Scientist: The target is a DUF7683 domain-containing protein from Cyanobacteriota, possibly just one domain of it: MITHQPLVQRVIRWYDKYGDDFIGEKVLEDVNLSHLQSLFKVESINPMYDCYLIECTEQKKYLENTFSLEIYTDLYDYFIECDAI

The starting antibody Fv, numbered sequentially along each chain, is: VH: QVQLQQSGAELMKPGASVKISCKATGYTFNDYFIEWVKQRPGHGLEWIGEIYLESGYTHYNEKFKGKATFTADKSSNTAYMQLSSLTSEDSAVYYCARRDKPRRIRILYWGQGTSVTVSS VL: DIKMTQSPSSMYASLGERVTITCKASQDIRGFLNWFQQKPGKSPKTLIYRSNRLMDGVPSRFSGSGSGQDYSLTISSLEYEDMGIYYCLQLYSKPFTFGSGTKLEIK

Structure prediction before any mutation:
């Protein structure tokens, strides 16, 4: 059952809306990839190695509840990102 | 400074295949996408697809599925695009480009282009 | 697929003139738009990312603006080295798509 997928780490990162400055990040533990794919409307074969902007309330609520975050999309741009490790 | 070096111009016969290389220089290959782009006069620019070099994961524009195949050699920081069953419609300049994966979402570097000419 | 409608297709302008090129996306692309320049026989060069952010080394006479579906590139004071073809590129949704280009010539 082991695939040839690289070891990756999912991270939420947020940046100042009015500039390009990095503000903060949090490593996401125990990520359910299929749920992220559904939430960001990507195909199940897409391993989500790209970055994805948090745009809607459903995305915000899920991430806040699941990963104990407070998300302020009026102040910051939040991205789900993927780092190779 | 990172640069992308593409293989040289190709003169090909119809029905043949060609493989274009795109070598990253200036740093170790890492966590980014290589985009492939076709440029033809009168048809503008078309995105062919991309490869994530760390894993070899690919995404193709539906228009180019079956025409283009992407591979990569991580040890040499080189991405490849193979075009199969060449026709005159495949005559074009082909670019590779590095897309910045972080939130900036930008084409950071462009290759110099590879001209492919398919003779009748 | 997101269609990028770029205008004008070509233009002539004088040295020192203010030049504006526009792109309209068929849907909201959230500012995920690059502008790049291609000179004859040369590699493309990215000028602007995220609609309004200047790449390092690009002269400050270049600027980008817009949001949603409507974006522009402005050259505040045209110089000879600015001749070439300008393209927009949306990087919001795959397949990534380009504008048709604007050929800028100096009279």
């Amino acid at each position: 059952m082991i695939t040839h997928q690289p070891l990756v780490q999912r991270v939420i990162r947020w940046y100042d809306k009015y500039g390009d400055d990095f503000i903060g990040e949090k490593v996401l533990e125990d990520v359910n990839l299929s749920h992220l794919q559904s939430l960001f409307k990507v195909e199940s074969i897409n391993p989500m190695y790209d970055c994805y902007l948090i745009e809607c309330t459903e995305q915000k609520k899920y991430l806040e509840n699941t990963f104990s975050l407070e998300i302020y999309t009026d102040l910051y741009d939040y991205f789900i990102e993927c780092d190779a490790i | 400074q990172v640069q992308l070096q593409q293989s040289g111009a190709e003169l090909m016969k119809p029905g043949a295949s060609v493989k274009i290389s795109c070598k990253a220089t200036g740093y170790t290959f890492n966590d980014y996408f290589i985009e492939w782009v076709k440029q033809r006069p009168g048809h503008g620019l078309e995105w062919i697809g991309e490869i994530y070099l760390e894993s070899g994961y690919t995404h193709y524009n539906e228009k180019f599925k079956g025409k283009a195949t992407f591979t990569a050699d991580k040890s040499s920081n080189t991405a490849y695009m193979q075009l199969s069953s060449l026709t005159s419609e495949d005559s074009a300049v082909y670019y590779c480009a590095r897309r910045d994966k972080p939130r900036r979402i930008r084409i950071l570097y462009w290759g110099q282009g590879t001209s492919v000419t398919v003779s009748s | 697929d997101i269609k990028m409608t770029q205008s004008p297709s070509s233009m002539y302008a004088s040295l020192g003139e203010r030049v504006t090129i526009t792109c309209k996306a068929s849907q909201d692309i959230r500012g995920f738009l690059n502008w790049f320049q291609q000179k004859p026989g040369k590699s493309p060069k990215t000028l602007i990312y995220r609609s309004n952010r200047l790449m390092d080394g690009v002269p400050s006479r270049f600027s980008g603006s817009g949001s949603g579906q409507d974006y522009s590139l402005t050259i505040s004071s045209l110089e000879y080295e600015d001749m070439g073809i300008y393209y927009c590129l949306q990087l919001y949704s795959k397949p990534f798509t380009f504008g048709s280009g604007t050929k800028l010539e100096i009279k």

Colleague: All structures and effects here come from computer prediction, and none is measured in a lab.

Scientist: The first step is heavy-chain D31N, in CDR-H1, where Asp31 sits near the like charge of the target's Asp83. What happens?

Colleague: Computed binding stays about level, so the starting design remains the baseline, the design each new step builds on and is compared with. Asn31 only grazes the target's Ala84. A few contacts disappear elsewhere, including the hydrogen bond from light-chain Tyr49 to the target's Asp20. Either the repulsion is minor or those losses offset its removal.

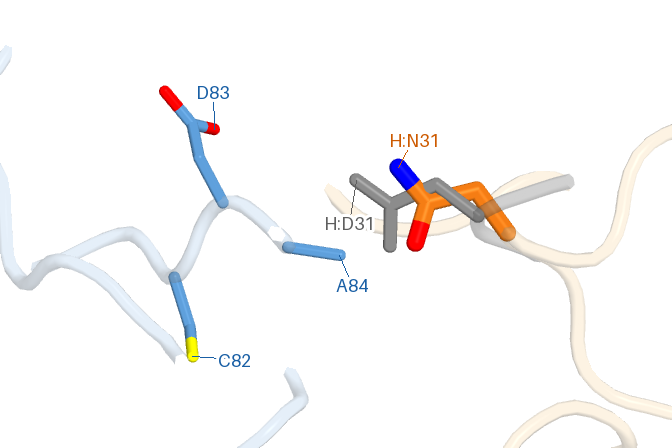
Heavy-chain D31N near the target's Cys82, Asp83 and Ala84, with the old side chain gray, the new one orange and target residues blue. Here and below, any dashes link polar atoms that lie close in one sampled model; the discussion ignores those that don't recur across predictions.

Scientist: What about light-chain R50I? Arg50, in CDR-L2, forms a salt bridge with the target's Asp77.

Colleague: Computed binding goes down sharply, and we keep arginine. The variant has no reliably predicted placement on the target, so I can't describe its contacts. Isoleucine cannot pair with a carboxylate, which suggests that the salt bridge helps anchor the antibody.

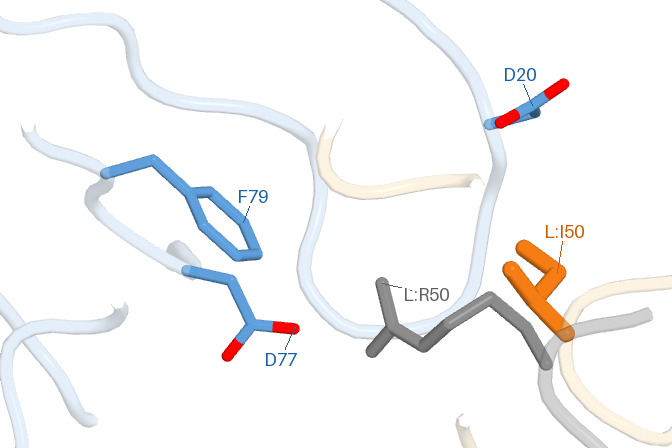
Light-chain R50I with the target's Asp20, Asp77 and Phe79.

Scientist: Heavy-chain E54L changes a CDR-H2 glutamate that rests against the target's Ala84. How does it fare?

Colleague: Computed binding goes up, making this the new baseline. Leu54 lies against the target's Pro6, and heavy-chain Arg104 gains a hydrogen bond to the backbone of the target's Asp20. Proline and alanine offer nonpolar surfaces, which probably suit leucine better than a charged group that prefers water.

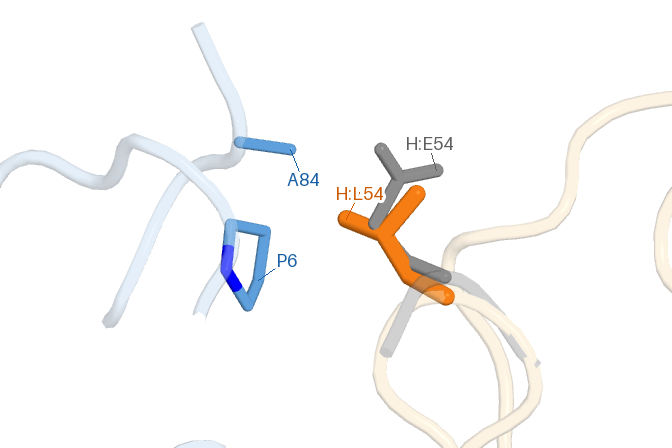
Heavy-chain E54L with the target's Pro6 and Ala84.

Scientist: Next is heavy-chain P102G, in CDR-H3. Pro102 has no consistent contact with the target.

Colleague: Here computed binding goes up, and Gly102 joins the baseline. The glycine only brushes the target's Cys51, but its neighbours rearrange. Heavy-chain Arg103 takes over the hydrogen bond to the Asp20 backbone from Arg104 and settles against the target's Phe79. Arg104 also leaves the target's Tyr15, and heavy-chain Phe33 leaves the target's Tyr49. Glycine allows backbone angles that proline forbids, so the loop may find a better fit.

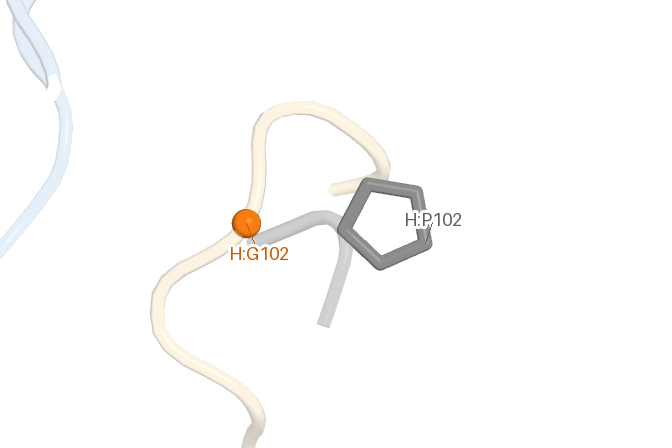
Heavy-chain P102G, with no target residue near enough to be drawn.

Scientist: This step combines heavy-chain S55L and I105Q with light-chain R30S. In CDR-H2, Ser55 lies against the target's Pro6 and Tyr49, and its backbone hydrogen-bonds to Thr3 and His4. Ile105, in CDR-H3, grazes the target's Cys51. Arg30, in CDR-L1, rests on the target's Glu55 and forms a salt bridge with it.

Colleague: With all three, computed binding goes up, and they are carried forward together. Leu55 keeps the Pro6 and Tyr49 contacts without those backbone bonds, Gln105 lightly touches the target's Asp50 and Cys51, and Ser30 hydrogen-bonds to Glu55. Heavy-chain Arg104 gains a salt bridge to the target's Asp20, while heavy-chain Leu54 leaves Pro6 and light-chain Arg53 no longer rests on Asp20. This step alone can't tell us which change helps.

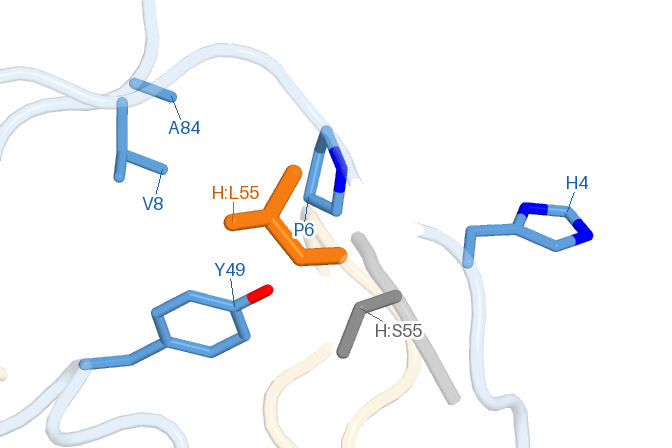
Heavy-chain S55L with the target's His4, Pro6, Val8, Tyr49 and Ala84.

Scientist: Now take heavy-chain Y52F, Y57F and K101V together. In CDR-H2, Tyr52 touches the target's Tyr49, and Tyr57 covers Asn46, Pro47 and Tyr49. Lys101, in CDR-H3, lies along the target's Tyr49 and Asp50 and hydrogen-bonds to the Cys82 backbone.

Colleague: Computed binding goes down a long way, and none of them is kept. Both phenylalanines retain the tyrosines' contacts, but Val101 hardly reaches the target's Tyr49 and cannot make lysine's hydrogen bond. Light-chain Lys94 gains a salt bridge to Asp50. The loss could come from the lysine, the missing tyrosine hydroxyls, or both.

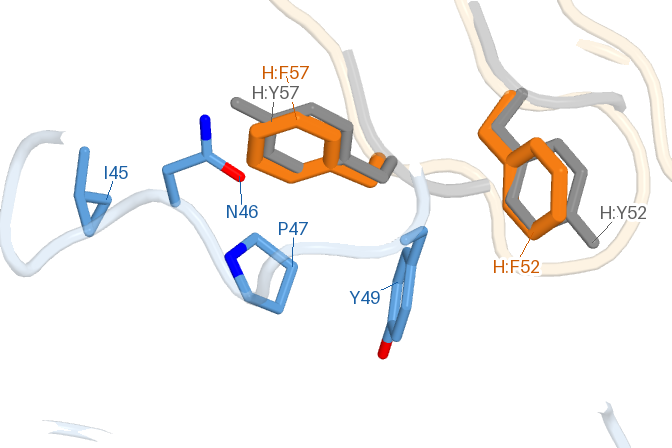
Heavy-chain Y57F and Y52F with the target's Ile45, Asn46, Pro47 and Tyr49.

Scientist: What does light-chain S30I do, given that Ser30 hydrogen-bonds to the target's Glu55?

Colleague: It leaves computed binding about the same, and serine stays. Ile30 just skims the target's Leu53 and Glu55, and heavy-chain Arg104 loses its salt bridge to Asp20. The serine's hydrogen bond seems to be dispensable.

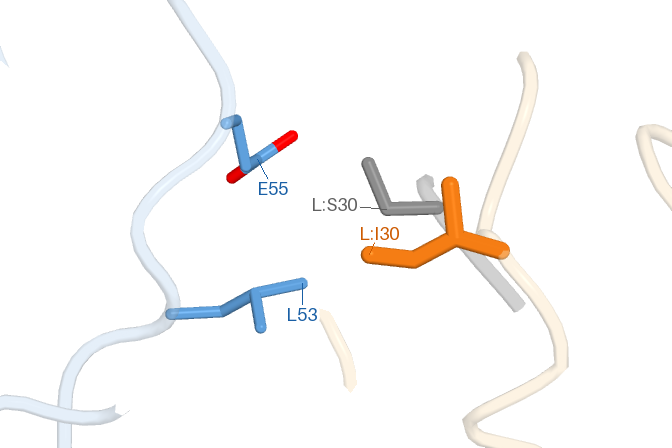
Light-chain S30I with the target's Leu53 and Glu55.

Scientist: Heavy-chain L55S puts serine back where Leu55 lies against the target's Pro6 and Tyr49. What is the effect?

Colleague: Computed binding goes down, so the baseline keeps Leu55. Serine touches the same residues, and heavy-chain Leu54 returns to Pro6, yet that doesn't compensate. This isolates one change from the earlier trio and shows that the leucine contributes, probably by burying more of those two rings.

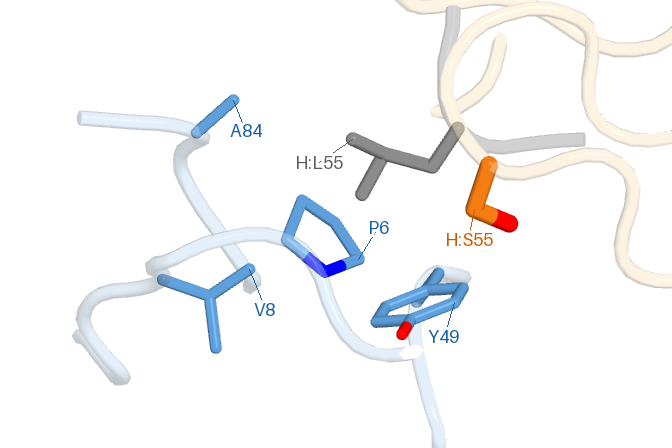
Heavy-chain L55S with the target's Pro6, Val8, Tyr49 and Ala84.

Scientist: Light-chain Y49L is a framework change. In the baseline, this tyrosine makes only light contact with the target's Asp20.

Colleague: With leucine, computed binding goes down, and the change is dropped. Leu49 makes no lasting target contact, although light-chain Arg53 now rests on Asp20 and light-chain Lys94 pairs with Asp50. The tyrosine hydrogen-bonds to Asp20 in the starting design, so its reach and hydroxyl may matter, but its faint contact in the baseline doesn't fully explain the loss.

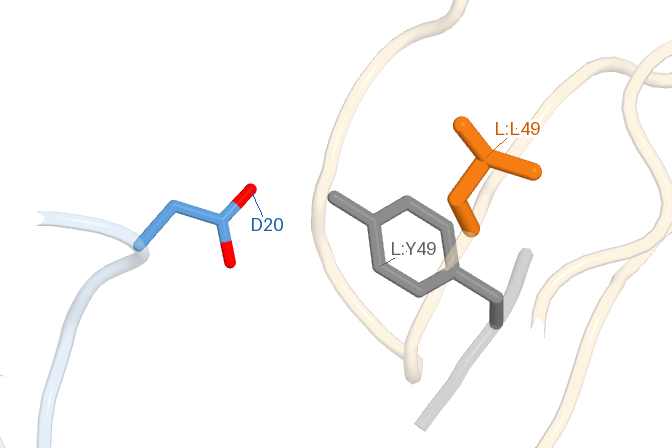
Light-chain Y49L with the target's Asp20.

Scientist: And light-chain S30N, again replacing the serine that hydrogen-bonds to the target's Glu55?

Colleague: There is little change in computed binding, and the baseline stands. Asn30 keeps the hydrogen bond and also leans on the target's Leu53. Heavy-chain Gln105 and light-chain Arg53 gain packing, while heavy-chain Lys101 loses contact with the target's Tyr49. Since serine, isoleucine and asparagine perform alike, this position appears tolerant.

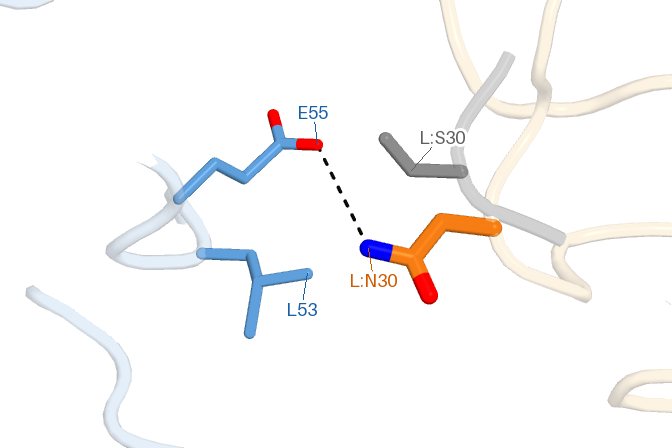
Light-chain S30N with the target's Leu53 and Glu55.

Scientist: Heavy-chain Y57R replaces the ring that covers the target's Asn46, Pro47 and Tyr49. How does that go?

Colleague: Computed binding goes down steeply, so Tyr57 stays. The prediction finds no dependable way to seat this variant on the target. Those target residues are uncharged, and a flexible, charged arginine is probably a poor substitute for a flat ring against them.

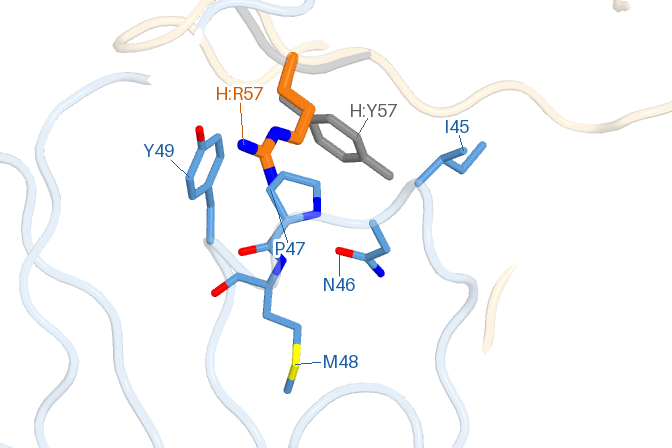
Heavy-chain Y57R, laid onto the earlier design's pose, with the target's Ile45, Asn46, Pro47, Met48 and Tyr49.

Scientist: What about heavy-chain K101V alone? Lys101 runs along the target's Tyr49 and Asp50 and bonds to the Cys82 backbone.

Colleague: On its own, it makes computed binding go down, and it isn't kept. Val101 retains only the Asp50 contact, and the antibody shifts on the target. Heavy-chain Arg103 loses its Asp20 backbone bond and its Phe79 contact, while Arg104 moves against Tyr15, Asp20 and Phe79. Valine seems to give up lysine's interactions and unsettle the loop. The drop is smaller than with Y52F and Y57F included, so one or both of those probably cost something too.

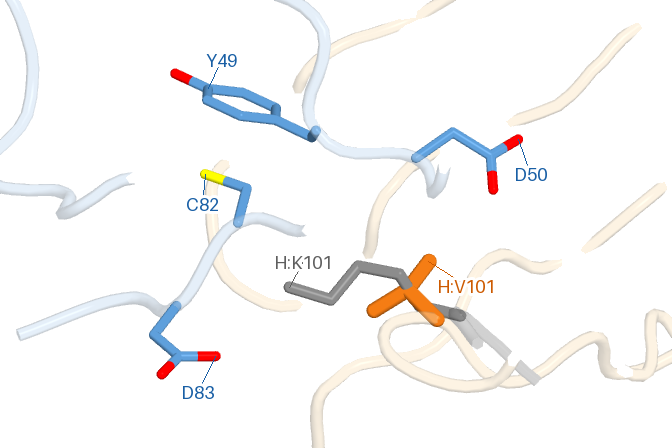
Heavy-chain K101V with the target's Tyr49, Asp50, Cys82 and Asp83.

Scientist: Heavy-chain Y57L puts leucine in place of the tyrosine on the target's Asn46, Pro47 and Tyr49.

Colleague: Computed binding goes down by a wide margin, leaving the baseline as it is. Leu57 touches only Tyr49, and heavy-chain Lys101 loses its packing on the target's Tyr49 and Asp50. Being hydrophobic apparently isn't enough to span this loop.

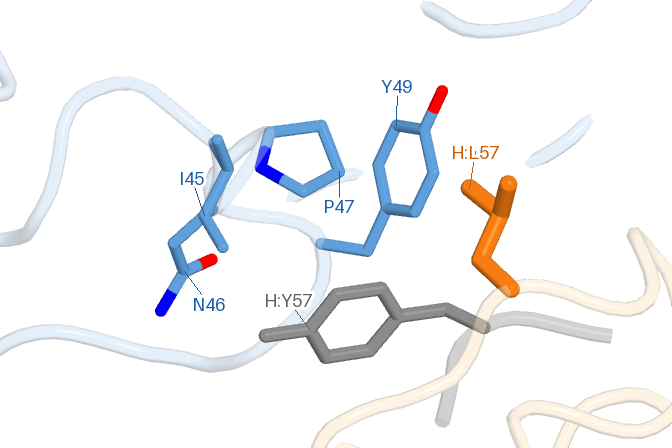
Heavy-chain Y57L with the target's Ile45, Asn46, Pro47 and Tyr49.

Scientist: And heavy-chain Y57A, at that same tyrosine over Asn46, Pro47 and Tyr49?

Colleague: Again computed binding goes down, though less than with leucine or arginine, and tyrosine is retained. Ala57 also touches only the target's Tyr49, and heavy-chain Lys101 loses the same packing. Light-chain Lys94 gains a salt bridge to Asp50, which might soften the loss, but the contacts don't clearly explain why alanine costs less. All three replacements point to a need for the broad ring.

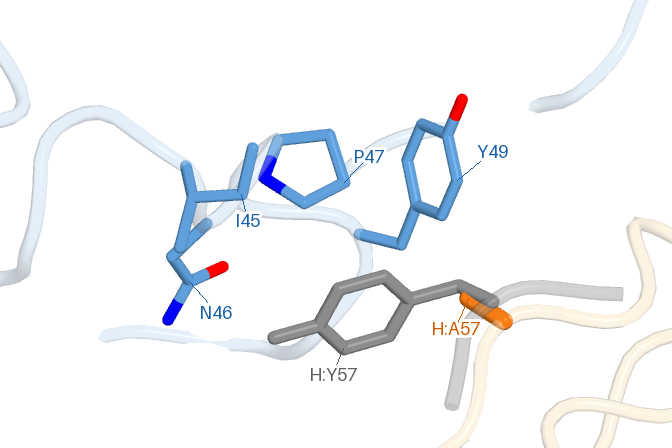
Heavy-chain Y57A with the target's Ile45, Asn46, Pro47 and Tyr49.

Scientist: Heavy-chain K101P replaces the lysine that touches the target's Tyr49 and Asp50 and bonds to the Cys82 backbone. What follows?

Colleague: Computed binding goes up, and Pro101 enters the baseline. It nestles against the target's Cys51. Light-chain Lys94 forms a salt bridge with Asp50, while heavy-chain Arg103 leaves Phe79. So lysine's charge and hydrogen bond aren't essential. Proline's ring may hold CDR-H3 in a suitable shape while packing on Cys51, which valine apparently doesn't achieve.

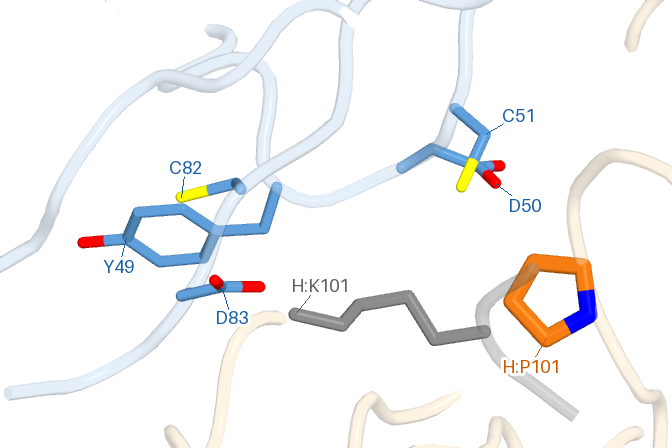
Heavy-chain K101P with the target's Tyr49, Asp50, Cys51, Cys82 and Asp83.

Scientist: Then heavy-chain P101N swaps out the proline resting on the target's Cys51.

Colleague: Computed binding goes down heavily, so proline stays. Asn101 finds no stable target contact. Heavy-chain Arg103 loses its hold on the target's Tyr15 and Asp20, while Arg104 moves onto Tyr15 and Phe79 and Arg106 bonds to the Cys51 backbone. As with valine, the arginines trade places, which supports the idea that position 101 sets the loop's arrangement.

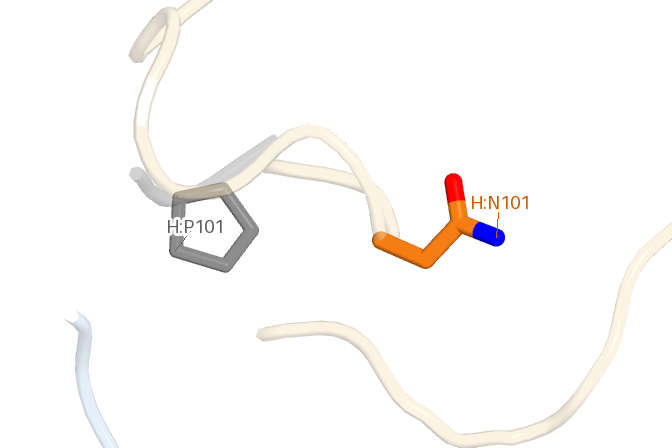
Heavy-chain P101N, with the old binder laid onto the new pose and no target residue near enough to be drawn.

Scientist: Which design comes out best overall?

Colleague: The one with heavy-chain E54L, S55L, K101P, P102G and I105Q, plus light-chain R30S. Its computed binding is far above the starting design's, and its interface is predicted with confidence. Its sequence is: VH: QVQLQQSGAELMKPGASVKISCKATGYTFNDYFIEWVKQRPGHGLEWIGEIYLLLGYTHYNEKFKGKATFTADKSSNTAYMQLSSLTSEDSAVYYCARRDPGRRQRILYWGQGTSVTVSS VL: DIKMTQSPSSMYASLGERVTITCKASQDISGFLNWFQQKPGKSPKTLIYRSNRLMDGVPSRFSGSGSGQDYSLTISSLEYEDMGIYYCLQLYSKPFTFGSGTKLEIK

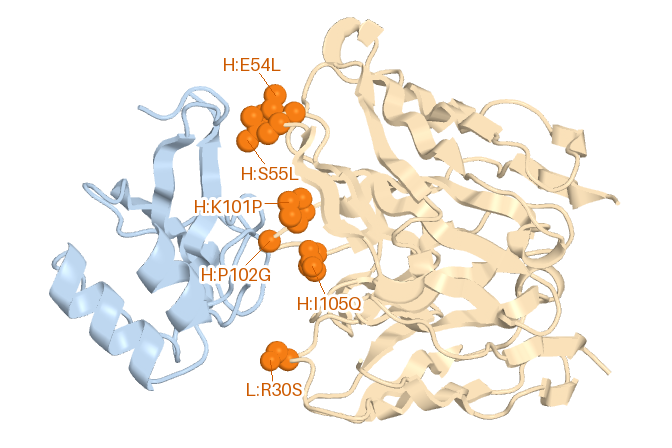
The whole final complex, with the target pale blue, the binder pale orange and the side chains that differ from the start as orange spheres.

Scientist: So what does this target want from a binder?

Colleague: The predictions favor positive side chains facing its aspartates. Light-chain Arg50 on the target's Asp77 has the most direct support. In the final model, heavy-chain Arg99 and light-chain Lys94 also pair with Asp50, and heavy-chain Arg104 and light-chain Arg53 with Asp20, though no step changes these residues. Light-chain Tyr49 hydrogen-bonds to Asp20 as well and is favored over leucine.

On the target's uncharged patch, they favor heavy-chain Tyr57 over Pro47 and Tyr49, with leucines at heavy-chain 54 and 55 against Ala84, Pro6 and Tyr49. In CDR-H3, they favor a rigid Pro101 on the target's Cys51 followed by a flexible Gly102, with Arg103 reaching Tyr15 and Asp20. Light-chain 30 leaves room for choice, and removing the charge at heavy-chain 31 brings no clear gain.

They argue against giving up the Asp77 salt bridge, replacing the ring at heavy-chain 57 with a nonaromatic side chain, returning to glutamate at heavy-chain 54 or serine at 55, and putting valine or asparagine at heavy-chain 101.